Nanobody recognition of a DUF4268 domain-containing protein

A helical methionine, followed closely by a loop glycine, marked the site studied on the DUF4268 domain-containing protein of Methanobrevibacter. None of the binders was made or assayed; all structures and binding effects are predictions.

Target: MASEKTVKRLQYEYWRKLNVVLIDDYPDFKPKMVKGNAYYLPLGNKFARISMSVNSIKKIQECKIIISHKQGLYNYLEQNKEQIENMVGIKLNWECKSDGNSYIGLFKYFDIVDEENWDDAIKWHLDIASMLFTEFSIWISMY

Starting nanobody: DVQLQASGGGSVQAGGSLRLSCVASQNISRFFLVGWYRQVPGSQRERVALIRDDEPNYAGSVEGRFTISRDNAKNSIYLQMNNLKPEDSAVYYCRAFRVNDYWGQGTQVTVSS

The predicted pose of the binder on its target:
């Protein structure tokens, strides 16, 4: 396992590089800078946001919608799960946790110490974030 | 701002073929998802075929009969539809997105038994 200090440095560098790609290739997407293991994007609703994250212990990258303490919104989206998944052509992970938060998204293997894989990991993060933003903004606006 | 122009629809007998075309006003290589969707009156729009992250993806009802392709040089997305069935009758819409979501105006496909 990389040291905690090394991981924090790599996370900072990763998000910095991701932000450059976002500005260059996703000009209509409005970034917000967040330090640490996660990068957040607004989703047009105060109870919901997109999270891009890296977990160096589990060696995964994740991109998900977080719904904070609004079970009704999660239930509404989950009732439309099959139509939502049909529109984007992929099965998503749908989780409702005991802490009052709910999560909808995807994860895959990624080890942040393998810097040769960063370009692909950044592309995955931004592409999935774009997909979630596009599809779920529509559904949330109808809630 | 991107405009998508769909064409190639028409009437054909069951077992026939059609090729749909969608021409974009801008370079389509930058889009994460390009695809074809269809809708019959009174129903929700459904996925037919898409290319996401360079991987083709098909609805089960059309797999093996339809082929999606992209020609970046012509800024065009195609749907080759073979062995058409009456249940394929619908308005077909092309789509392209990467943050912003763009749709074509639709082209009617009508398959007679």
């Amino acid at each position: 396992m990389a040291s905690e200090k090394t991981v924090k440095r790599l996370q900072y560098e990763y998000w910095r590089k991701l932000n450059v790609v976002l500005i260059d290739d996703y000009p209509d997407f409005k970034p917000k800078m967040v330090k640490g293991n996660a990068y957040y994007l607004p989703l047009g609703n105060k109870f919901a946001r997109i999270s891009m994250s890296v977990n160096s212990i589990k060696k995964i990258q994740e991109c998900k919608i977080i719904i904070s303490h609004k079970q009704g919104l999660y239930n509404y989206l989950e009732q439309n799960k099959e139509q939502i998944e049909n529109m984007v052509g992929i099965k998503l992970n749908w989780e409702c946790k005991s802490d009052g938060n709910s999560y909808i998204g995807l994860f895959k293997y990624f080890d942040i110490v393998d810097e040769e894989n960063w370009d692909d990991a950044i592309k995955w993060h931004l592409d999935i974030a774009s997909m979630l933003f596009t599809e779920f903004s529509i559904w949330i606006s109808m809630y | 701002d991107v405009q998508l122009q769909a064409s190639g629809g028409g009437s054909v007998q069951a077992g026939g073929s059609l090729r749909l075309s969608c021409v974009a006003s801008q370079n389509i290589s930058r889009f994460f998802l390009v695809g074809w969707y269809r809708q019959v009156p009174g129903s929700q729009r459904e996925r037919v075929a898409l290319i996401r992250d360079d991987e083709p993806n098909y609805a089960g009802s059309v797999e093996g009969r339809f082929t999606i392709s992209r020609d970046n040089a012509k800024n065009s997305i195609y749907l080759q539809m073979n062995n058409l069935k009456p249940e394929d009758s619908a308005v077909y819409y092309c789509r392209a997105f990467r943050v912003n979501d763009y749709w074509g105006q639709g082209t009617q496909v009508t398959v007679s038994s």

Numbering is sequential along each chain, without an antibody scheme. The nanobody's framework residues Tyr37 and Trp103 rested against that methionine, Met87, while CDR2 met the glycine, Gly89, and CDR3 reached toward the target's Asp25 and Thr134. Each mutation altered the nanobody and was judged against the baseline, the best design so far.

(1) Phe32Trp enlarged a CDR1 ring that lay against the target's Asp127. Predicted affinity was essentially unchanged, and Phe32 stayed. The indole also reached target residues Ile90 and Met131, so there seemed to be room for a larger ring but little reward.

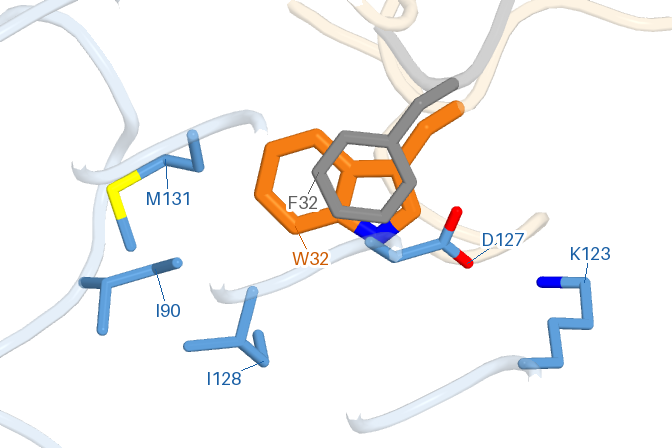
Phe32Trp near Ile90, Asp127 and Met131, with the old side chain gray, the new one orange and target residues blue. Here and below, any dashes link polar atoms that lie close in one sampled model; some don't hold up in repeat predictions, and the text doesn't count them.

(2) Asp53Asn neutralized a CDR2 carboxylate that paired with the target's Lys123 but sat near its like-charged Asp127. Computed binding went down, and the mutation was dropped. Asn53 still hydrogen-bonded to Lys123, suggesting that the lost attraction outweighed any relief from repulsion.

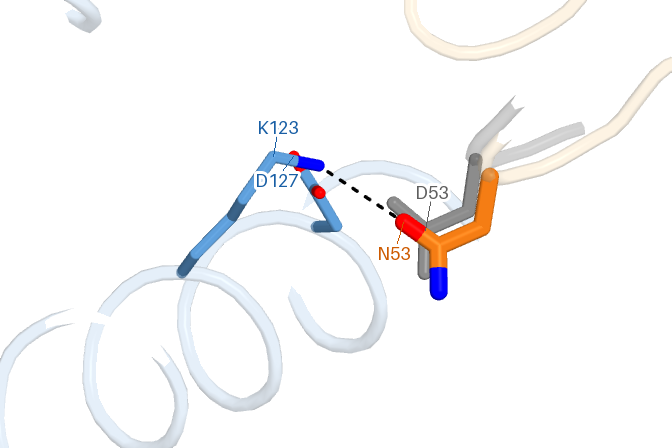
Asp53Asn beside the target's Lys123 and Asp127.

(3) Asn57Lys replaced a CDR2 amide hydrogen-bonded to the backbone of the target's Gly89. The mutant was expected to be a much weaker binder and was discarded. It could not be placed reliably on the target; perhaps the long, charged lysine could not reproduce the short amide's bond.

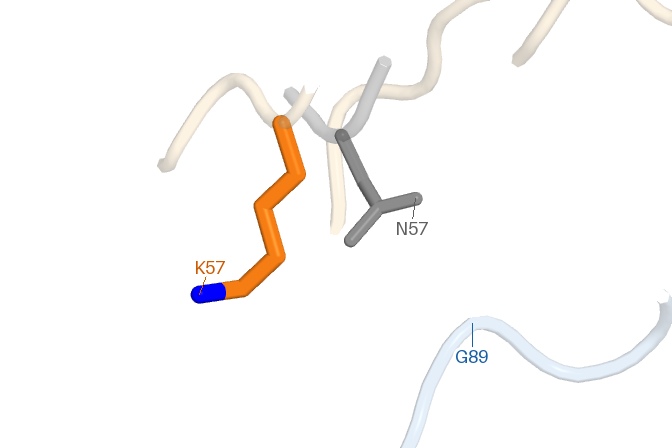
Asn57Lys and the target's Gly89.

(4) Phe97Lys exchanged a CDR3 ring resting on the target's Met131 and Thr134. The predicted effect was negative, so Phe97 remained. Lysine kept both contacts and hydrogen-bonded to Thr134, but the binder's Arg47 and Arg52 lost bonds to the target backbone. This partly nonpolar patch probably suited a ring better than a charge.

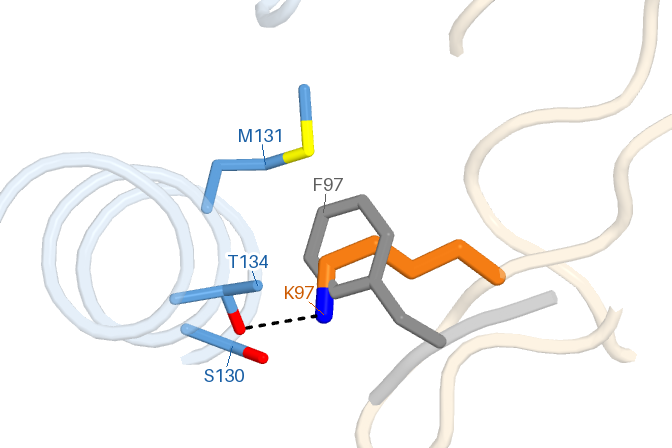
Phe97Lys against the target's Met131 and Thr134.

(5) Val99Tyr altered a CDR3 residue that touched the target's Tyr26 and made backbone hydrogen bonds to Ser130 and Thr134. Computed binding held about level, leaving the baseline in place. Tyrosine preserved those bonds and lay instead against the target's Asp28, Phe29 and Phe133, but the added bulk apparently earned nothing.

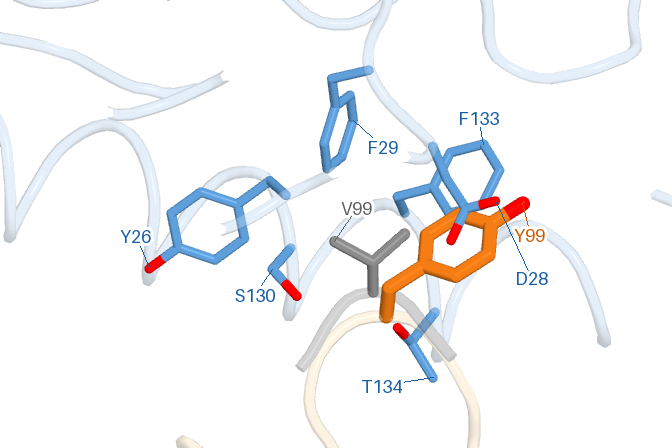
Val99Tyr among target residues Tyr26, Asp28, Phe29 and Phe133.

(6) Arg52His shortened a CDR2 side chain that hydrogen-bonded to the target backbone at Val88 and Gly89 and leaned on Ile90. The predicted effect was neutral, and the mutation was not kept. Histidine only grazed the loop, which implied that the arginine's bonds were dispensable or were offset by new ones from the binder's Tyr37 and Gln44.

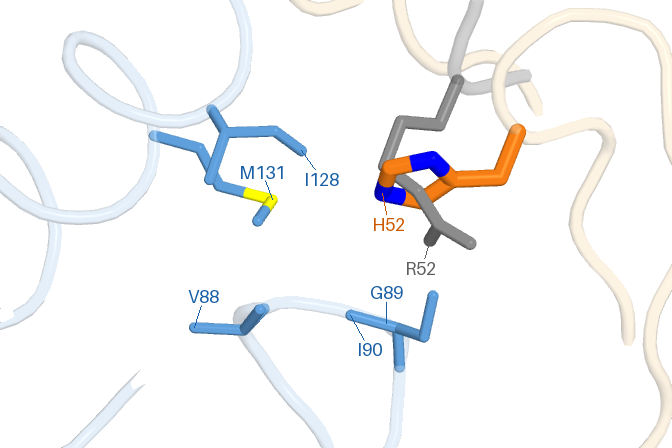
Arg52His by the target's Val88, Gly89 and Ile90.

(7) Leu50Tyr put a ring where a CDR2 leucine had just brushed the target's Met87, Val88 and Gly89. It was predicted to diminish binding sharply and was rejected. No dependable model of the complex emerged. Despite its light contact, leucine may have fitted a space that tyrosine could not.

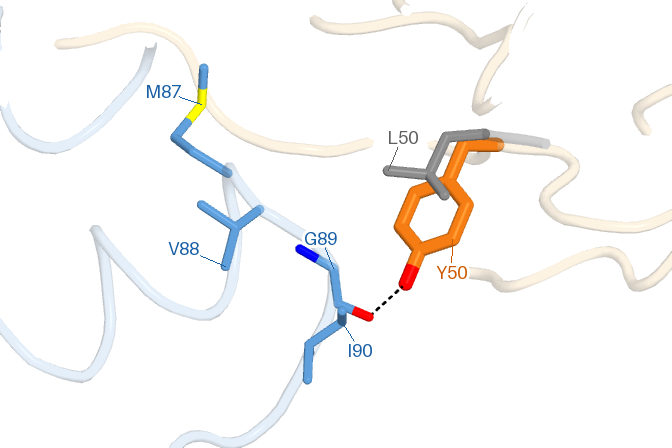
Leu50Tyr facing the target's Met87, Val88 and Gly89.

(8) Asp101Thr removed a CDR3 charge lying against the target's Thr134. Predicted affinity hardly moved, and Asp101 was retained. Threonine made only marginal contact with Thr134, so neither the charge nor close packing seemed essential.

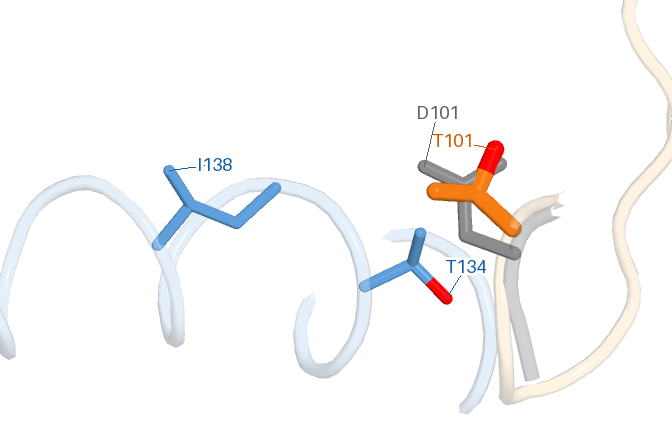
Asp101Thr near the target's Thr134 and Ile138.

(9) Val99Ala trimmed the CDR3 valine that touched the target's Tyr26 and bonded through its backbone to Ser130 and Thr134. Computed binding went up, and the mutant became the baseline. Alanine kept only the Ser130 bond, so the contacts did not explain the gain. A small residue may have let the loop settle more comfortably than valine or tyrosine did.

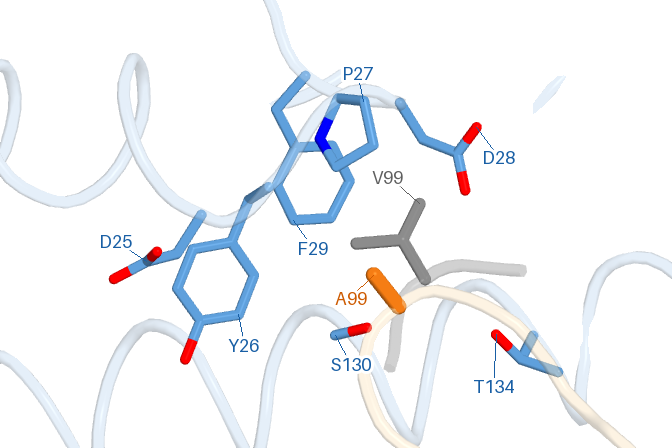
Val99Ala amid the target's Tyr26, Ser130 and Thr134.

(10) Leu50Asn introduced an amide in place of the leucine skimming the target's Met87 to Gly89. Predicted affinity decreased, and Leu50 stayed. Asparagine brushed only Gly89, while the binder's Arg47 lost contacts and its Asp53 parted from Lys123. Taken with the tyrosine result, this pointed to a preference for a medium-sized nonpolar residue.

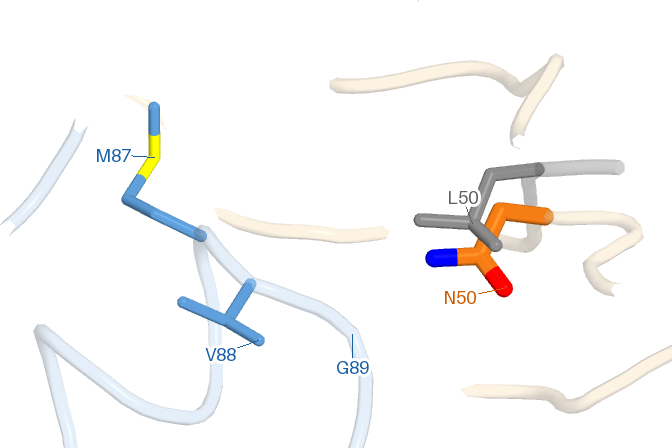
Leu50Asn facing the target's Met87, Val88 and Gly89.

(11) Arg52Lys kept the positive charge of the arginine that bonded to the target's Val88 and Gly89 and touched Ile90. The mutant was expected to bind about as well as the baseline, which stood. Lysine retained only the Ile90 contact, again suggesting that the guanidinium's hydrogen bonds contributed little overall.

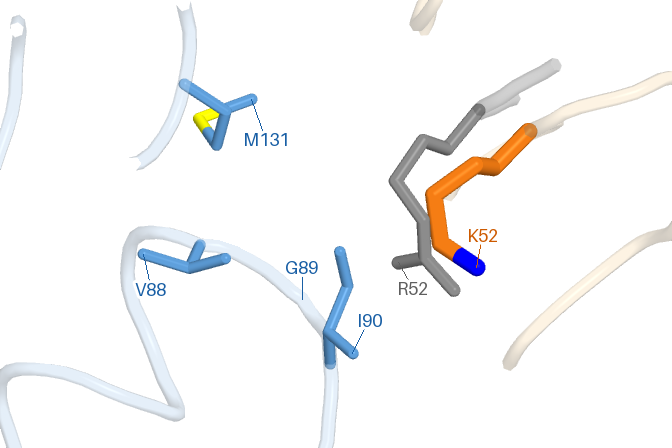
Arg52Lys by the target's Val88, Gly89 and Ile90.

(12) Arg98Tyr replaced a CDR3 arginine that, in the current baseline, hydrogen-bonded to the target's Tyr26 and formed a salt bridge with Asp127. The mutation was predicted to boost binding and was carried forward. Tyrosine lay against the target's Asp25 and hydrogen-bonded to it, and the binder's Phe32 gained contact with Ile128. This fit apparently outweighed the loss of two salt bridges, the arginine's own and that of Asp53 with Lys123.

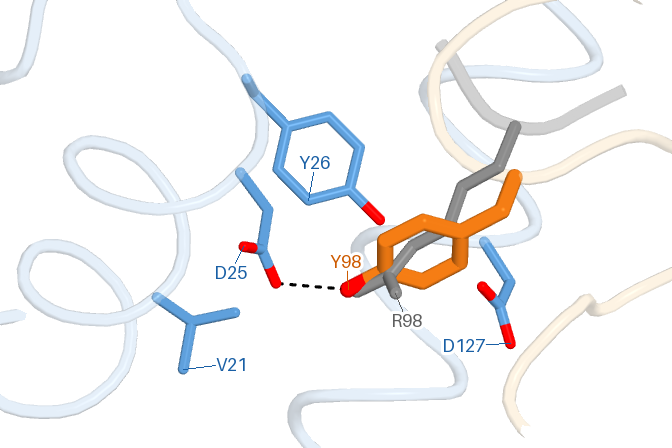
Arg98Tyr among the target's Asp25, Tyr26 and Asp127.

(13) Asp101Gly deleted a CDR3 side chain that by then scarcely met the target's Thr134. Computed binding went down steeply, and the mutation was abandoned. Glycine's contact was equally faint, but the binder's Arg95 lost its bond to the Met87 backbone, and Arg45 and Arg47 lost backbone bonds to Asn86. Since threonine had been tolerated, glycine's flexibility may have unsettled the loop.

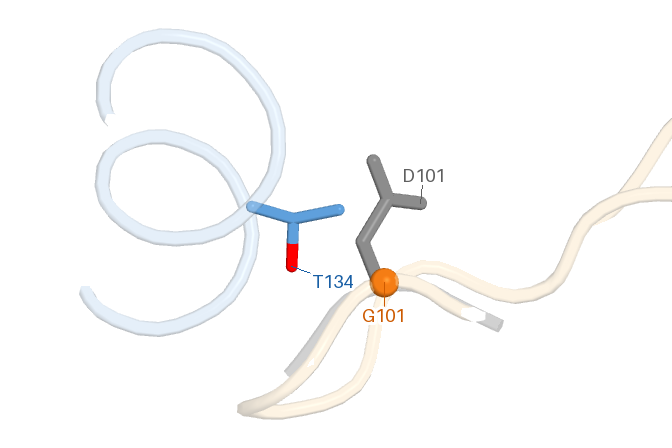
Asp101Gly near the target's Thr134, with the old binder superimposed on the new pose.

(14) Phe32Ile changed the CDR1 ring, which now spanned the target's Ile90, Asp127, Ile128 and Met131. This mutant was expected to be a weaker binder and was set aside. Isoleucine reached only Asp127. The largely hydrophobic patch seemed to need a broad aromatic face, which phenylalanine and tryptophan both offered.

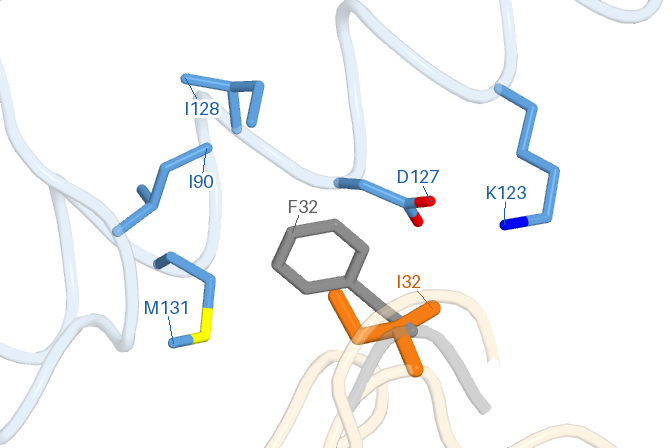
Phe32Ile against the target's Ile90, Asp127, Ile128 and Met131.

(15) Arg52Val substituted a short, branched residue for the arginine, then bonded to the target's Gly89 backbone and touching Ile90. Predicted affinity increased, and the mutation was kept. Valine nestled against both residues, and the binder's Arg30 gained a salt bridge to Asp120. Compact nonpolar packing probably suited this loop better than arginine, histidine or lysine had.

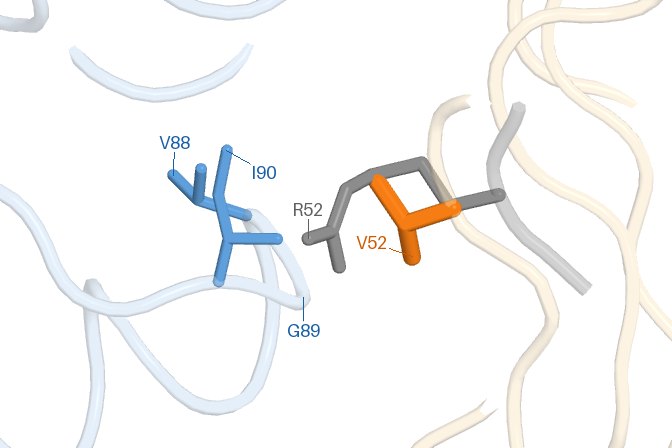
Arg52Val by the target's Val88, Gly89 and Ile90.

The best design carried Val99Ala, Arg98Tyr and Arg52Val. Its interface was modelled with confidence, and it was expected to be a far stronger binder than the starting nanobody.

Final nanobody: DVQLQASGGGSVQAGGSLRLSCVASQNISRFFLVGWYRQVPGSQRERVALIVDDEPNYAGSVEGRFTISRDNAKNSIYLQMNNLKPEDSAVYYCRAFYANDYWGQGTQVTVSS

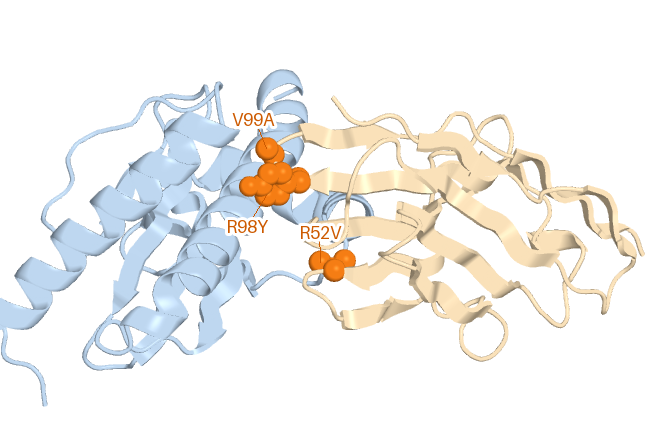
The final complex, with the target pale blue, the binder pale orange and the side chains that differ from the start as orange spheres.

The predictions favored a binder that covered the target's nonpolar surface while hydrogen-bonding to its exposed backbone. Tyr37, Arg95 and Trp103, never varied, held the target's Met87. Aromatic rings at binder positions 32 and 97 flanked Met131, and the Gly89 loop was best served by leucine at 50, valine at 52 and asparagine at 57. Position 53 preferred aspartate to asparagine, although its final partner was the target's Lys108. Near the target's Asp25 and Tyr26, tyrosine at 98 and alanine at 99 were favored. The predictions argued against tyrosine or asparagine at 50, lysine at 57 or 97, isoleucine at 32 and glycine at 101, and showed that a light contact did not make a position safe to change.